# Design review of an antibody Fv against a ComEA family protein

The target is a bacterial ComEA family DNA-binding protein: MKRLRTFLFLALAGIHSAFGAVNLNTATVAELDSVKGIGPSKAQAIVDYRTKNGPFKSLDDLKNIKGFGDKSIARMKDELTVGPAKK

The starting Fv, numbered sequentially along each chain: VH: QVQLVQSGAEVKKPGASVKVSCKASGYTFTDDFMHWVRQAPGQGLEWMGRITFVDGSTKYAPRLQDRVTMTRDTSTSTVYMELSSLRSEDTAVYYCARLDDKDGDYWGQGTTVTVSS VL: DVVMTQSPLSLPVTLGQPASISCKSSQSLDDGDGVNYLNWFQQRPGQSPRRLIYEATSRASGVPDRFSGSGSGTDFTLKISRVEAEDVGVYYCMQDDESLLTFGQGTRLEIK

Predicted complex (target, then binder):
Amino acid sequence: MKRLRTFLFLALAGIHSAFGAVNLNTATVAELDSVKGIGPSKAQAIVDYRTKNGPFKSLDDLKNIKGFGDKSIARMKDELTVGPAKK
Amino acid sequence: QVQLVQSGAEVKKPGASVKVSCKASGYTFTDDFMHWVRQAPGQGLEWMGRITFVDGSTKYAPRLQDRVTMTRDTSTSTVYMELSSLRSEDTAVYYCARLDDKDGDYWGQGTTVTVSS
Amino acid sequence: DVVMTQSPLSLPVTLGQPASISCKSSQSLDDGDGVNYLNWFQQRPGQSPRRLIYEATSRASGVPDRFSGSGSGTDFTLKISRVEAEDVGVYYCMQDDESLLTFGQGTRLEIK
Repeated sequence: MKRLRTFLFLALAGIHSAFGAVNLNTATVAELDSVKGIGPSKAQAIVDYRTKNGPFKSLDDLKNIKGFGDKSIARMKDELTVGPAKK
Repeated sequence: QVQLVQSGAEVKKPGASVKVSCKASGYTFTDDFMHWVRQAPGQGLEWMGRITFVDGSTKYAPRLQDRVTMTRDTSTSTVYMELSSLRSEDTAVYYCARLDDKDGDYWGQGTTVTVSS
Repeated sequence: DVVMTQSPLSLPVTLGQPASISCKSSQSLDDGDGVNYLNWFQQRPGQSPRRLIYEATSRASGVPDRFSGSGSGTDFTLKISRVEAEDVGVYYCMQDDESLLTFGQGTRLEIK
């Protein structure tokens, strides 16, 4: 079991790549810009949107921003979150 | 009224460094980008990189990333671009710019850097 | 890096005639939702650049309607329906689809 637990640690370490998920409500414009498919203009639009309209309630709220639709949201959904993130 | 005011012209020798400042006024610090763009005499625009005011995060053009450093001082509303190991081909006008297609662009007046022996 | 290629690089035009400038990107600037992150800038002699077009087709505030942008994917065009003397300058396309911004080489427009 020792070797199997070591293997599971490596798999779990890989899974902690949730660290790479970018929170739409707390991320800086630089962090948003790091997401593939989000360049400077989209990153700024996300920050502007949440500042003016309040926090995103779901990834689907991105549709209120030009350049985001069902296809782009589906491509990015594993890299984005609106989750509360903290306790 | 947003204004971006850059430091004055510089004359440098090859191998030296230059640090150009860009002071923003009429501008409340927000989570947005400040870009640096240069233009050699008779040549096109070259994006150098960008920095954020909020956390100082930078992204640099790959061609320049080993020689360029951008910093900011939030207490003075100022960003800086430093280019090291200067060469004659670094002779250019250097611009800072806030680029926002919806809220409008603001460009500094440009800073001429001349690198000559 | 997204490479932006403009043609022509030099564009002499008779006053009052139309002008057309091509820009091609090395990869698609469309995220699959029909918005193309392609911009056109104008630089008049001795001035800072000015945005004319964003999102490939949208005119920036204060830009005359004789300027129009078209295209999608990798192929884009800036058109000036009737060139005026004040249009002399260099025109650049620029992509901001990716975090690394890139400009085209520029097209110098002159009155012949």

All structures and binding effects here are computed estimates, which only experiments could confirm.

Round 1. Light D96K/S99Y reverses a charge and adds an aromatic ring in CDR-L3. The starting design has no reliable placement on the target, so the contacts of light Asp96 and Ser99 are unknown. Predicted affinity decreases. The variant cannot be placed reliably either, leaving no structural explanation, and the starting design remains the parent sequence.

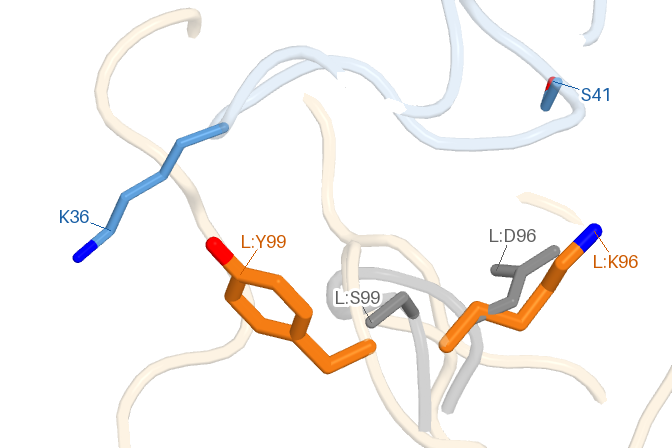
Light D96K/S99Y with target Lys36 and Ser41, showing old side chains in gray, new ones in orange and target residues in blue. Here and below, any dashes link polar atoms that lie close in one sampled model; a bond that most other predictions lack is treated as absent in the text.

Round 2. Heavy F33K replaces a CDR-H1 phenylalanine, whose partners are likewise undefined, with a flexible, positively charged lysine. The variant is inferior by the score and is dropped. Its binding mode stays uncertain, so no particular contact can be blamed.

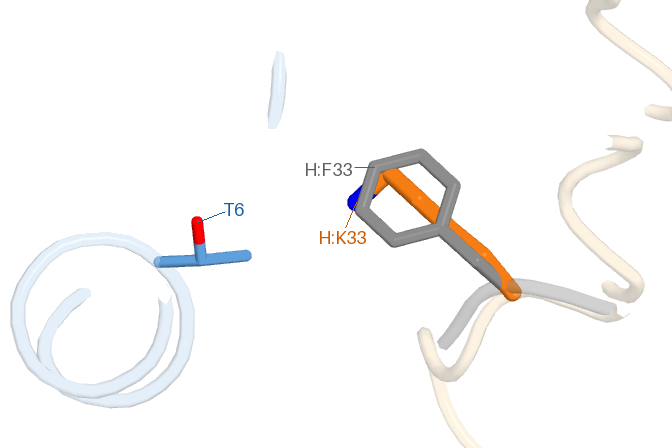
Heavy F33K with target Thr6, the old binder superimposed on the new pose.

Round 3. Heavy F33R puts arginine in place of the same phenylalanine, still without assigned contacts. Predicted affinity decreases, and no dependable complex emerges. Both basic residues fare worse than the ring, which suggests a preference for a nonpolar side chain, and heavy Phe33 stays.

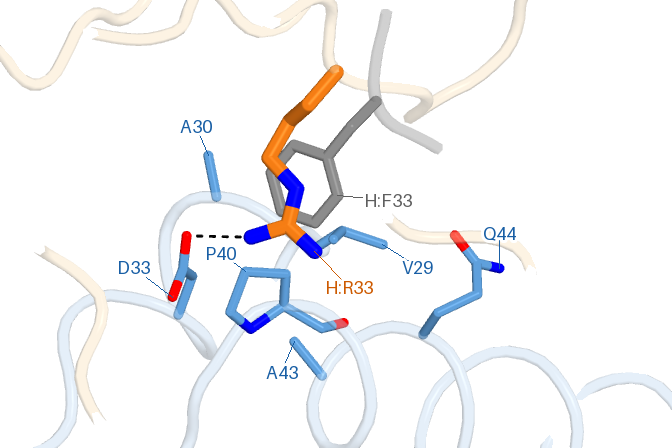
Heavy F33R with target Val29, Asp33, Pro40 and Gln44.

Round 4. Heavy D32Y exchanges the neighboring aspartate, which also has no defined partners, for tyrosine. The result is superior by the score and becomes the parent sequence. The Fv now takes a credible position, with heavy Tyr32 grazing target Val29 and Gln44. Such slight contact explains little; removing a negative charge near the acidic target residue Asp48 may matter as much as adding the ring.

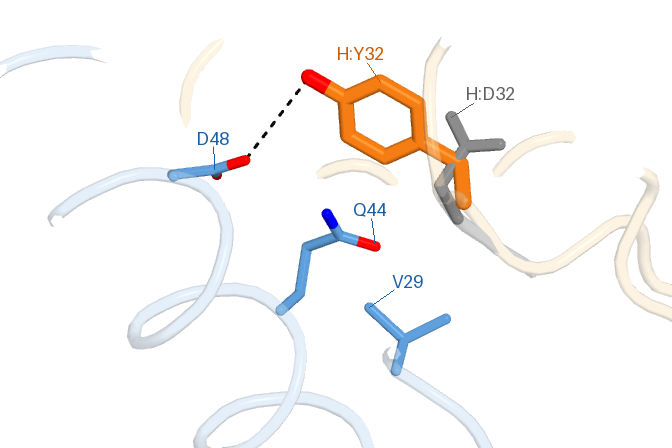
Heavy D32Y with target Val29, Gln44 and Asp48.

Round 5. Heavy D100N changes a CDR-H3 aspartate that sits close to target Asp48. Predicted affinity increases, and the substitution is kept. Heavy Asn100 forms a hydrogen bond to that same target residue. The amide is about the size of the carboxylate it replaces, so it probably turns a repulsion into an attraction with little change in fit.

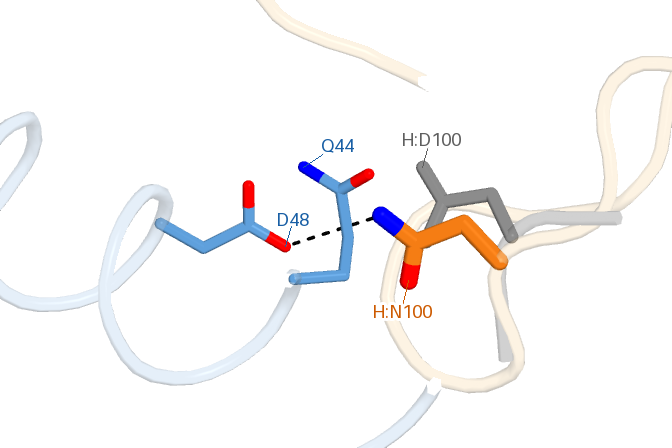
Heavy D100N with target Gln44 and Asp48.

Round 6. Heavy F33Y is combined with light D96Y/L101Y. In the parent sequence, heavy Phe33 rests against target Val29, Asp33 and Pro40, light Asp96 brushes target Pro40 and Ser41, and light Leu101 just reaches that proline. The variant is far inferior by the score and is discarded. It no longer has a reliable placement. Three larger side chains may crowd the surface around target Pro40, but their effects cannot be separated.

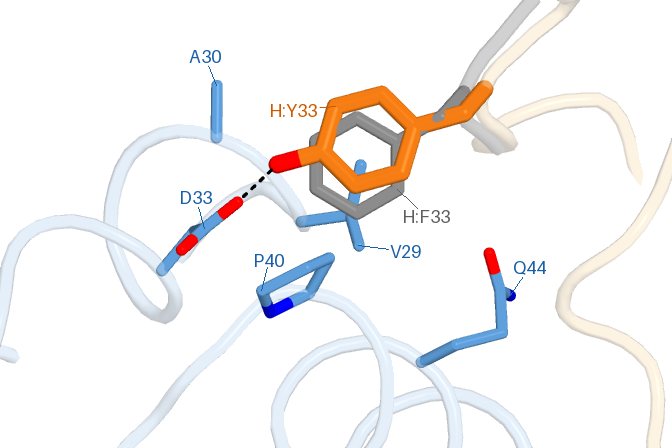
Heavy F33Y with target Val29, Asp33 and Pro40.

Round 7. Heavy F33W comes with light S99M. Heavy Phe33 covers target Val29, Asp33 and Pro40, while light Ser99 hydrogen-bonds to target Asp33. Predicted affinity decreases sharply, and neither substitution is kept. The complex is too uncertain to assign new contacts. Tryptophan may be too bulky, and methionine lacks serine's hydroxyl; either could be responsible.

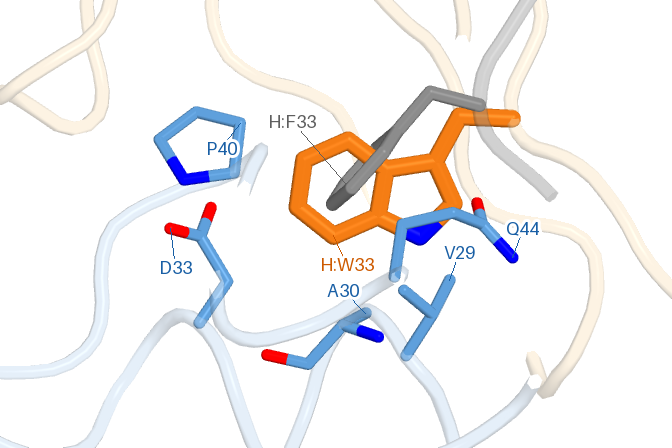
Heavy F33W overlaid on the earlier pose, with target Val29, Asp33 and Pro40.

Round 8. Heavy T52Y enlarges a CDR-H2 threonine that lightly touches target Val29 and Ala30. By the score, the variant is inferior by a wide margin, so threonine stays. The Fv loses its defined position, plausibly because the gap beside this target helix cannot hold a ring. A faint contact need not mean there is room to fill.

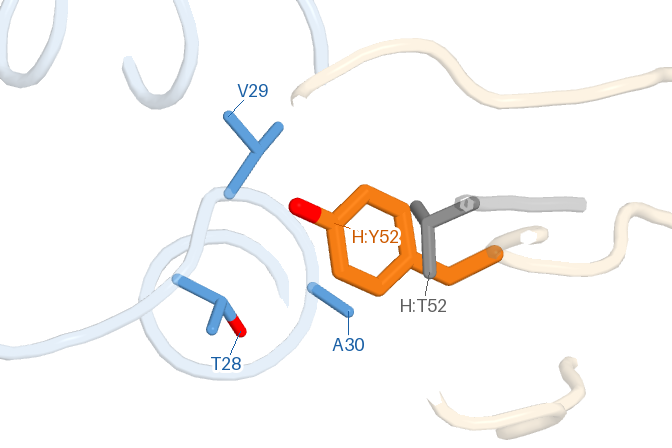
Heavy T52Y with target Thr28, Val29 and Ala30.

Round 9. Heavy D31V alters a CDR-H1 aspartate that lies against target Thr28 and Val29, hydrogen-bonds to the latter's backbone, and bonds through its own backbone to target Gln44. Predicted affinity is essentially unchanged, and the parent sequence stands. Heavy Val31 keeps the bond to target Gln44 but trades the other contacts for target Val47. Heavy Tyr32 and Phe33 gain packing on target Gln44 and Ala30, respectively, while heavy Asp55 loses its packing on target Thr28. The gains and losses appear to cancel.

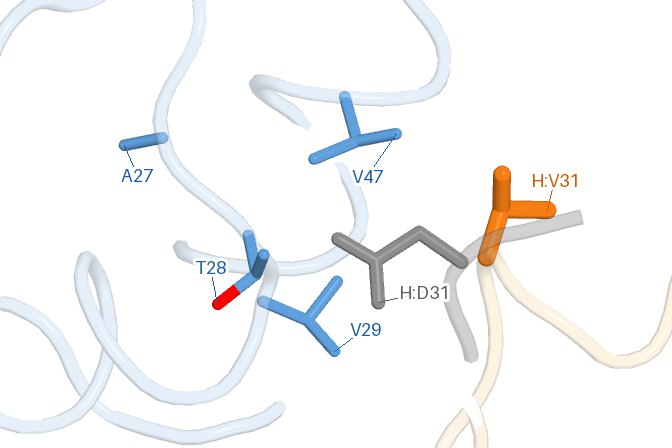
Heavy D31V with target Thr28, Val29 and Val47.

Round 10. Heavy F53W/S57N changes two CDR-H2 residues: Phe53 has no consistent target contact, and Ser57 skims target Ala30. The pair is superior by the score and is carried forward. Heavy Asn57 sits more closely against target Ala30, whereas heavy Trp53 still finds no lasting partner. Asparagine's longer reach is the visible difference, but tryptophan could contribute by shaping the loop.

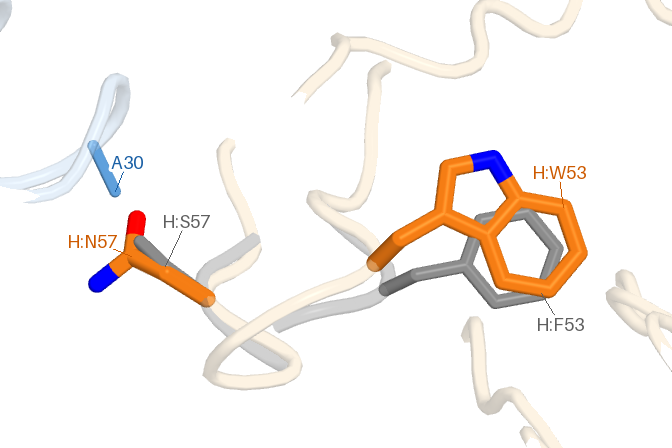
Heavy F53W/S57N with target Ala30.

Round 11. Heavy D31T is paired with light Y37K. Heavy Asp31 contacts target Thr28, Val29 and Gln44 as before, and light Tyr37, in CDR-L1, leans on target Ser41 and Lys42. A large decrease in predicted affinity follows, and the pair is rejected. Heavy Thr31 contacts target Gln44 and Val47 as valine did, and light Lys37 hydrogen-bonds to target Ser41. Despite some gains elsewhere, heavy Asn100 and Asp101 lose their bonds to target Asp48 and Ser41. Since valine was tolerated, suspicion falls on the new positive charge near target Lys42, although it is not tested alone.

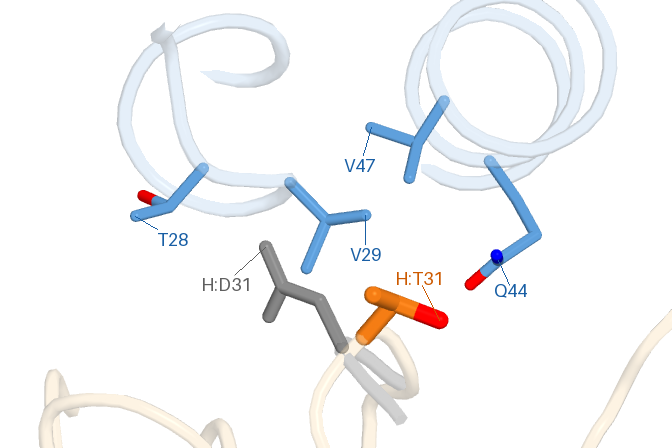
Heavy D31T with target Thr28, Val29, Gln44 and Val47.

Round 12. Heavy K102I accompanies light Y37I/D96S. Heavy Lys102 grazes target Ser41, light Tyr37 lies against target Ser41 and Lys42, and light Asp96 makes marginal contact with target Gly39, Pro40 and Ser41. Predicted affinity increases, and all three enter the parent sequence. Light Ser96 hydrogen-bonds to target Ser41, including a backbone-to-backbone link, light Ile37 keeps contact with target Lys42, and heavy Ile102 has no steady partner. Light Leu101 settles against target Pro40, and light Asp33 shifts its packing from target Ser72 to Lys71. The small serine may let CDR-L3 approach more closely, though the gain belongs to the set.

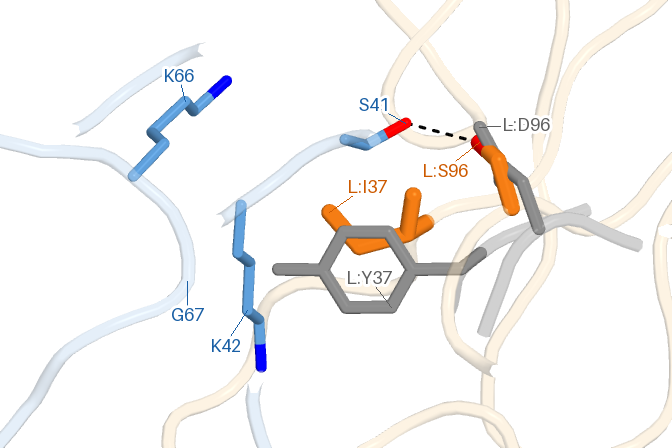
Light Y37I/D96S with target Ser41, Lys42, Lys66 and Gly67.

Round 13. Light E55A/S99F replaces a CDR-L2 glutamate that forms a salt bridge with target Lys66 and a serine that hydrogen-bonds to the side chain and backbone of target Asp33. The variant is inferior by the score and is set aside. Light Ala55 still touches target Lys66 but cannot pair with its charge, and light Phe99 only brushes target Asp33 and Pro40. Packing elsewhere is both gained and lost, so the missing polar interactions are the likeliest cause.

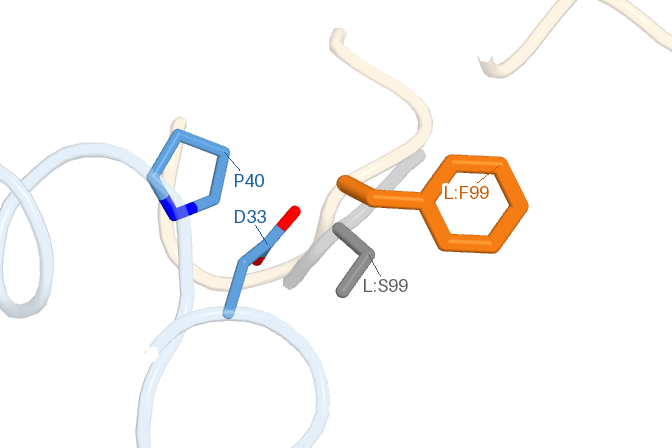
Light S99F with target Asp33 and Pro40.

Round 14. Light S96G removes the side chain of the serine bonded to target Ser41. Predicted affinity decreases steeply, and serine is retained. Light Gly96 scarcely reaches target Ser41, and even the backbone link disappears. Hydrogen bonds are also lost between heavy Asp101 and target Ser41, light Asp31 and target Arg75, and light Asp33 and target Lys71. This single substitution suggests that serine steadies a wider network, which flexible glycine, lacking a hydroxyl, cannot hold.

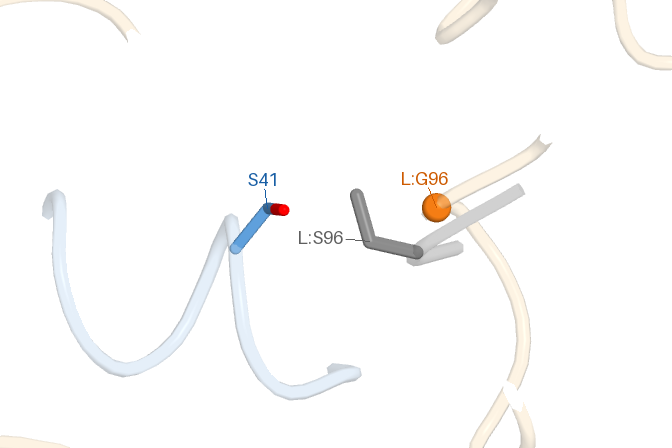
Light S96G with target Ser41.

Round 15. Heavy Y32L/F33R replaces adjacent CDR-H1 rings: Tyr32 rests on target Gln44, and Phe33 on target Val29, Asp33, Pro40 and Ala43. The result is far inferior by the score and is not adopted. No trustworthy complex remains. Arginine probably suits this largely nonpolar patch poorly despite target Asp33, in line with rounds 2 and 3, though losing the tyrosine may add to the cost.

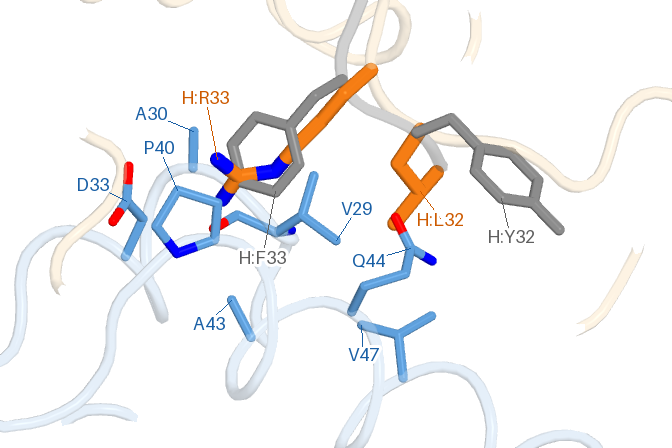
Heavy Y32L/F33R overlaid on the earlier pose, with target Val29, Asp33, Pro40, Ala43 and Gln44.

The best design is that of round 12, carrying heavy D32Y/F53W/S57N/D100N/K102I and light Y37I/D96S. It is far superior to the start by the score, and its interface is predicted with confidence.

Its sequence is: VH: QVQLVQSGAEVKKPGASVKVSCKASGYTFTDYFMHWVRQAPGQGLEWMGRITWVDGNTKYAPRLQDRVTMTRDTSTSTVYMELSSLRSEDTAVYYCARLNDIDGDYWGQGTTVTVSS VL: DVVMTQSPLSLPVTLGQPASISCKSSQSLDDGDGVNILNWFQQRPGQSPRRLIYEATSRASGVPDRFSGSGSGTDFTLKISRVEAEDVGVYYCMQSDESLLTFGQGTRLEIK

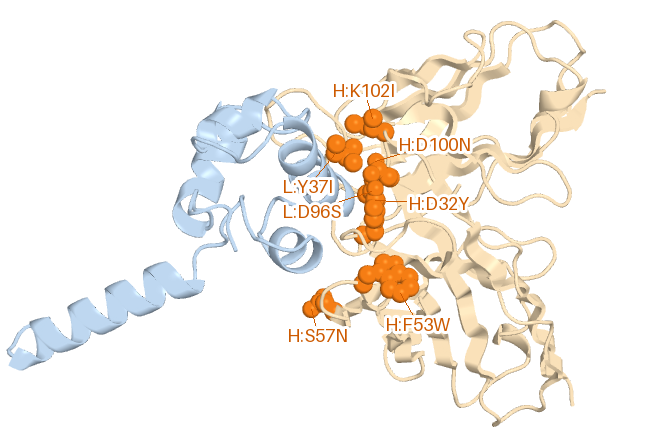
The whole final complex, with the target in pale blue, the binder in pale orange and side chains that differ from the start as orange spheres.

On the heavy chain, the predictions favor phenylalanine at position 33, against target Val29, Asp33, Pro40 and Ala43, and tyrosine at 32, beside target Gln44. They favor a compact residue such as threonine at heavy 52 and a neutral hydrogen-bonding amide at heavy 100, facing target Asp48. Heavy Asn57, against target Ala30, is favored in combination with heavy Trp53. Heavy 31 accepts valine as well as aspartate, perhaps because its bond to target Gln44 uses the backbone.

On the light chain, the predictions favor small hydroxyl side chains: serine at 96 for target Ser41 and, on evidence from paired substitutions only, serine at 99 for target Asp33. The target's basic surface is met by acidic residues, with light Asp31 pairing with target Lys42 and light Glu55 with target Lys66, while an uncharged residue at light 37 supplies packing.

The clearest things to avoid are a positive charge at heavy 33, aspartate at heavy 32 or 100, a bulky ring at heavy 52 and glycine at light 96. Larger rings at heavy 33, lysine at light 37, alanine at light 55 and large side chains at light 96 or 99 also look unfavorable, though each is tested only alongside other substitutions.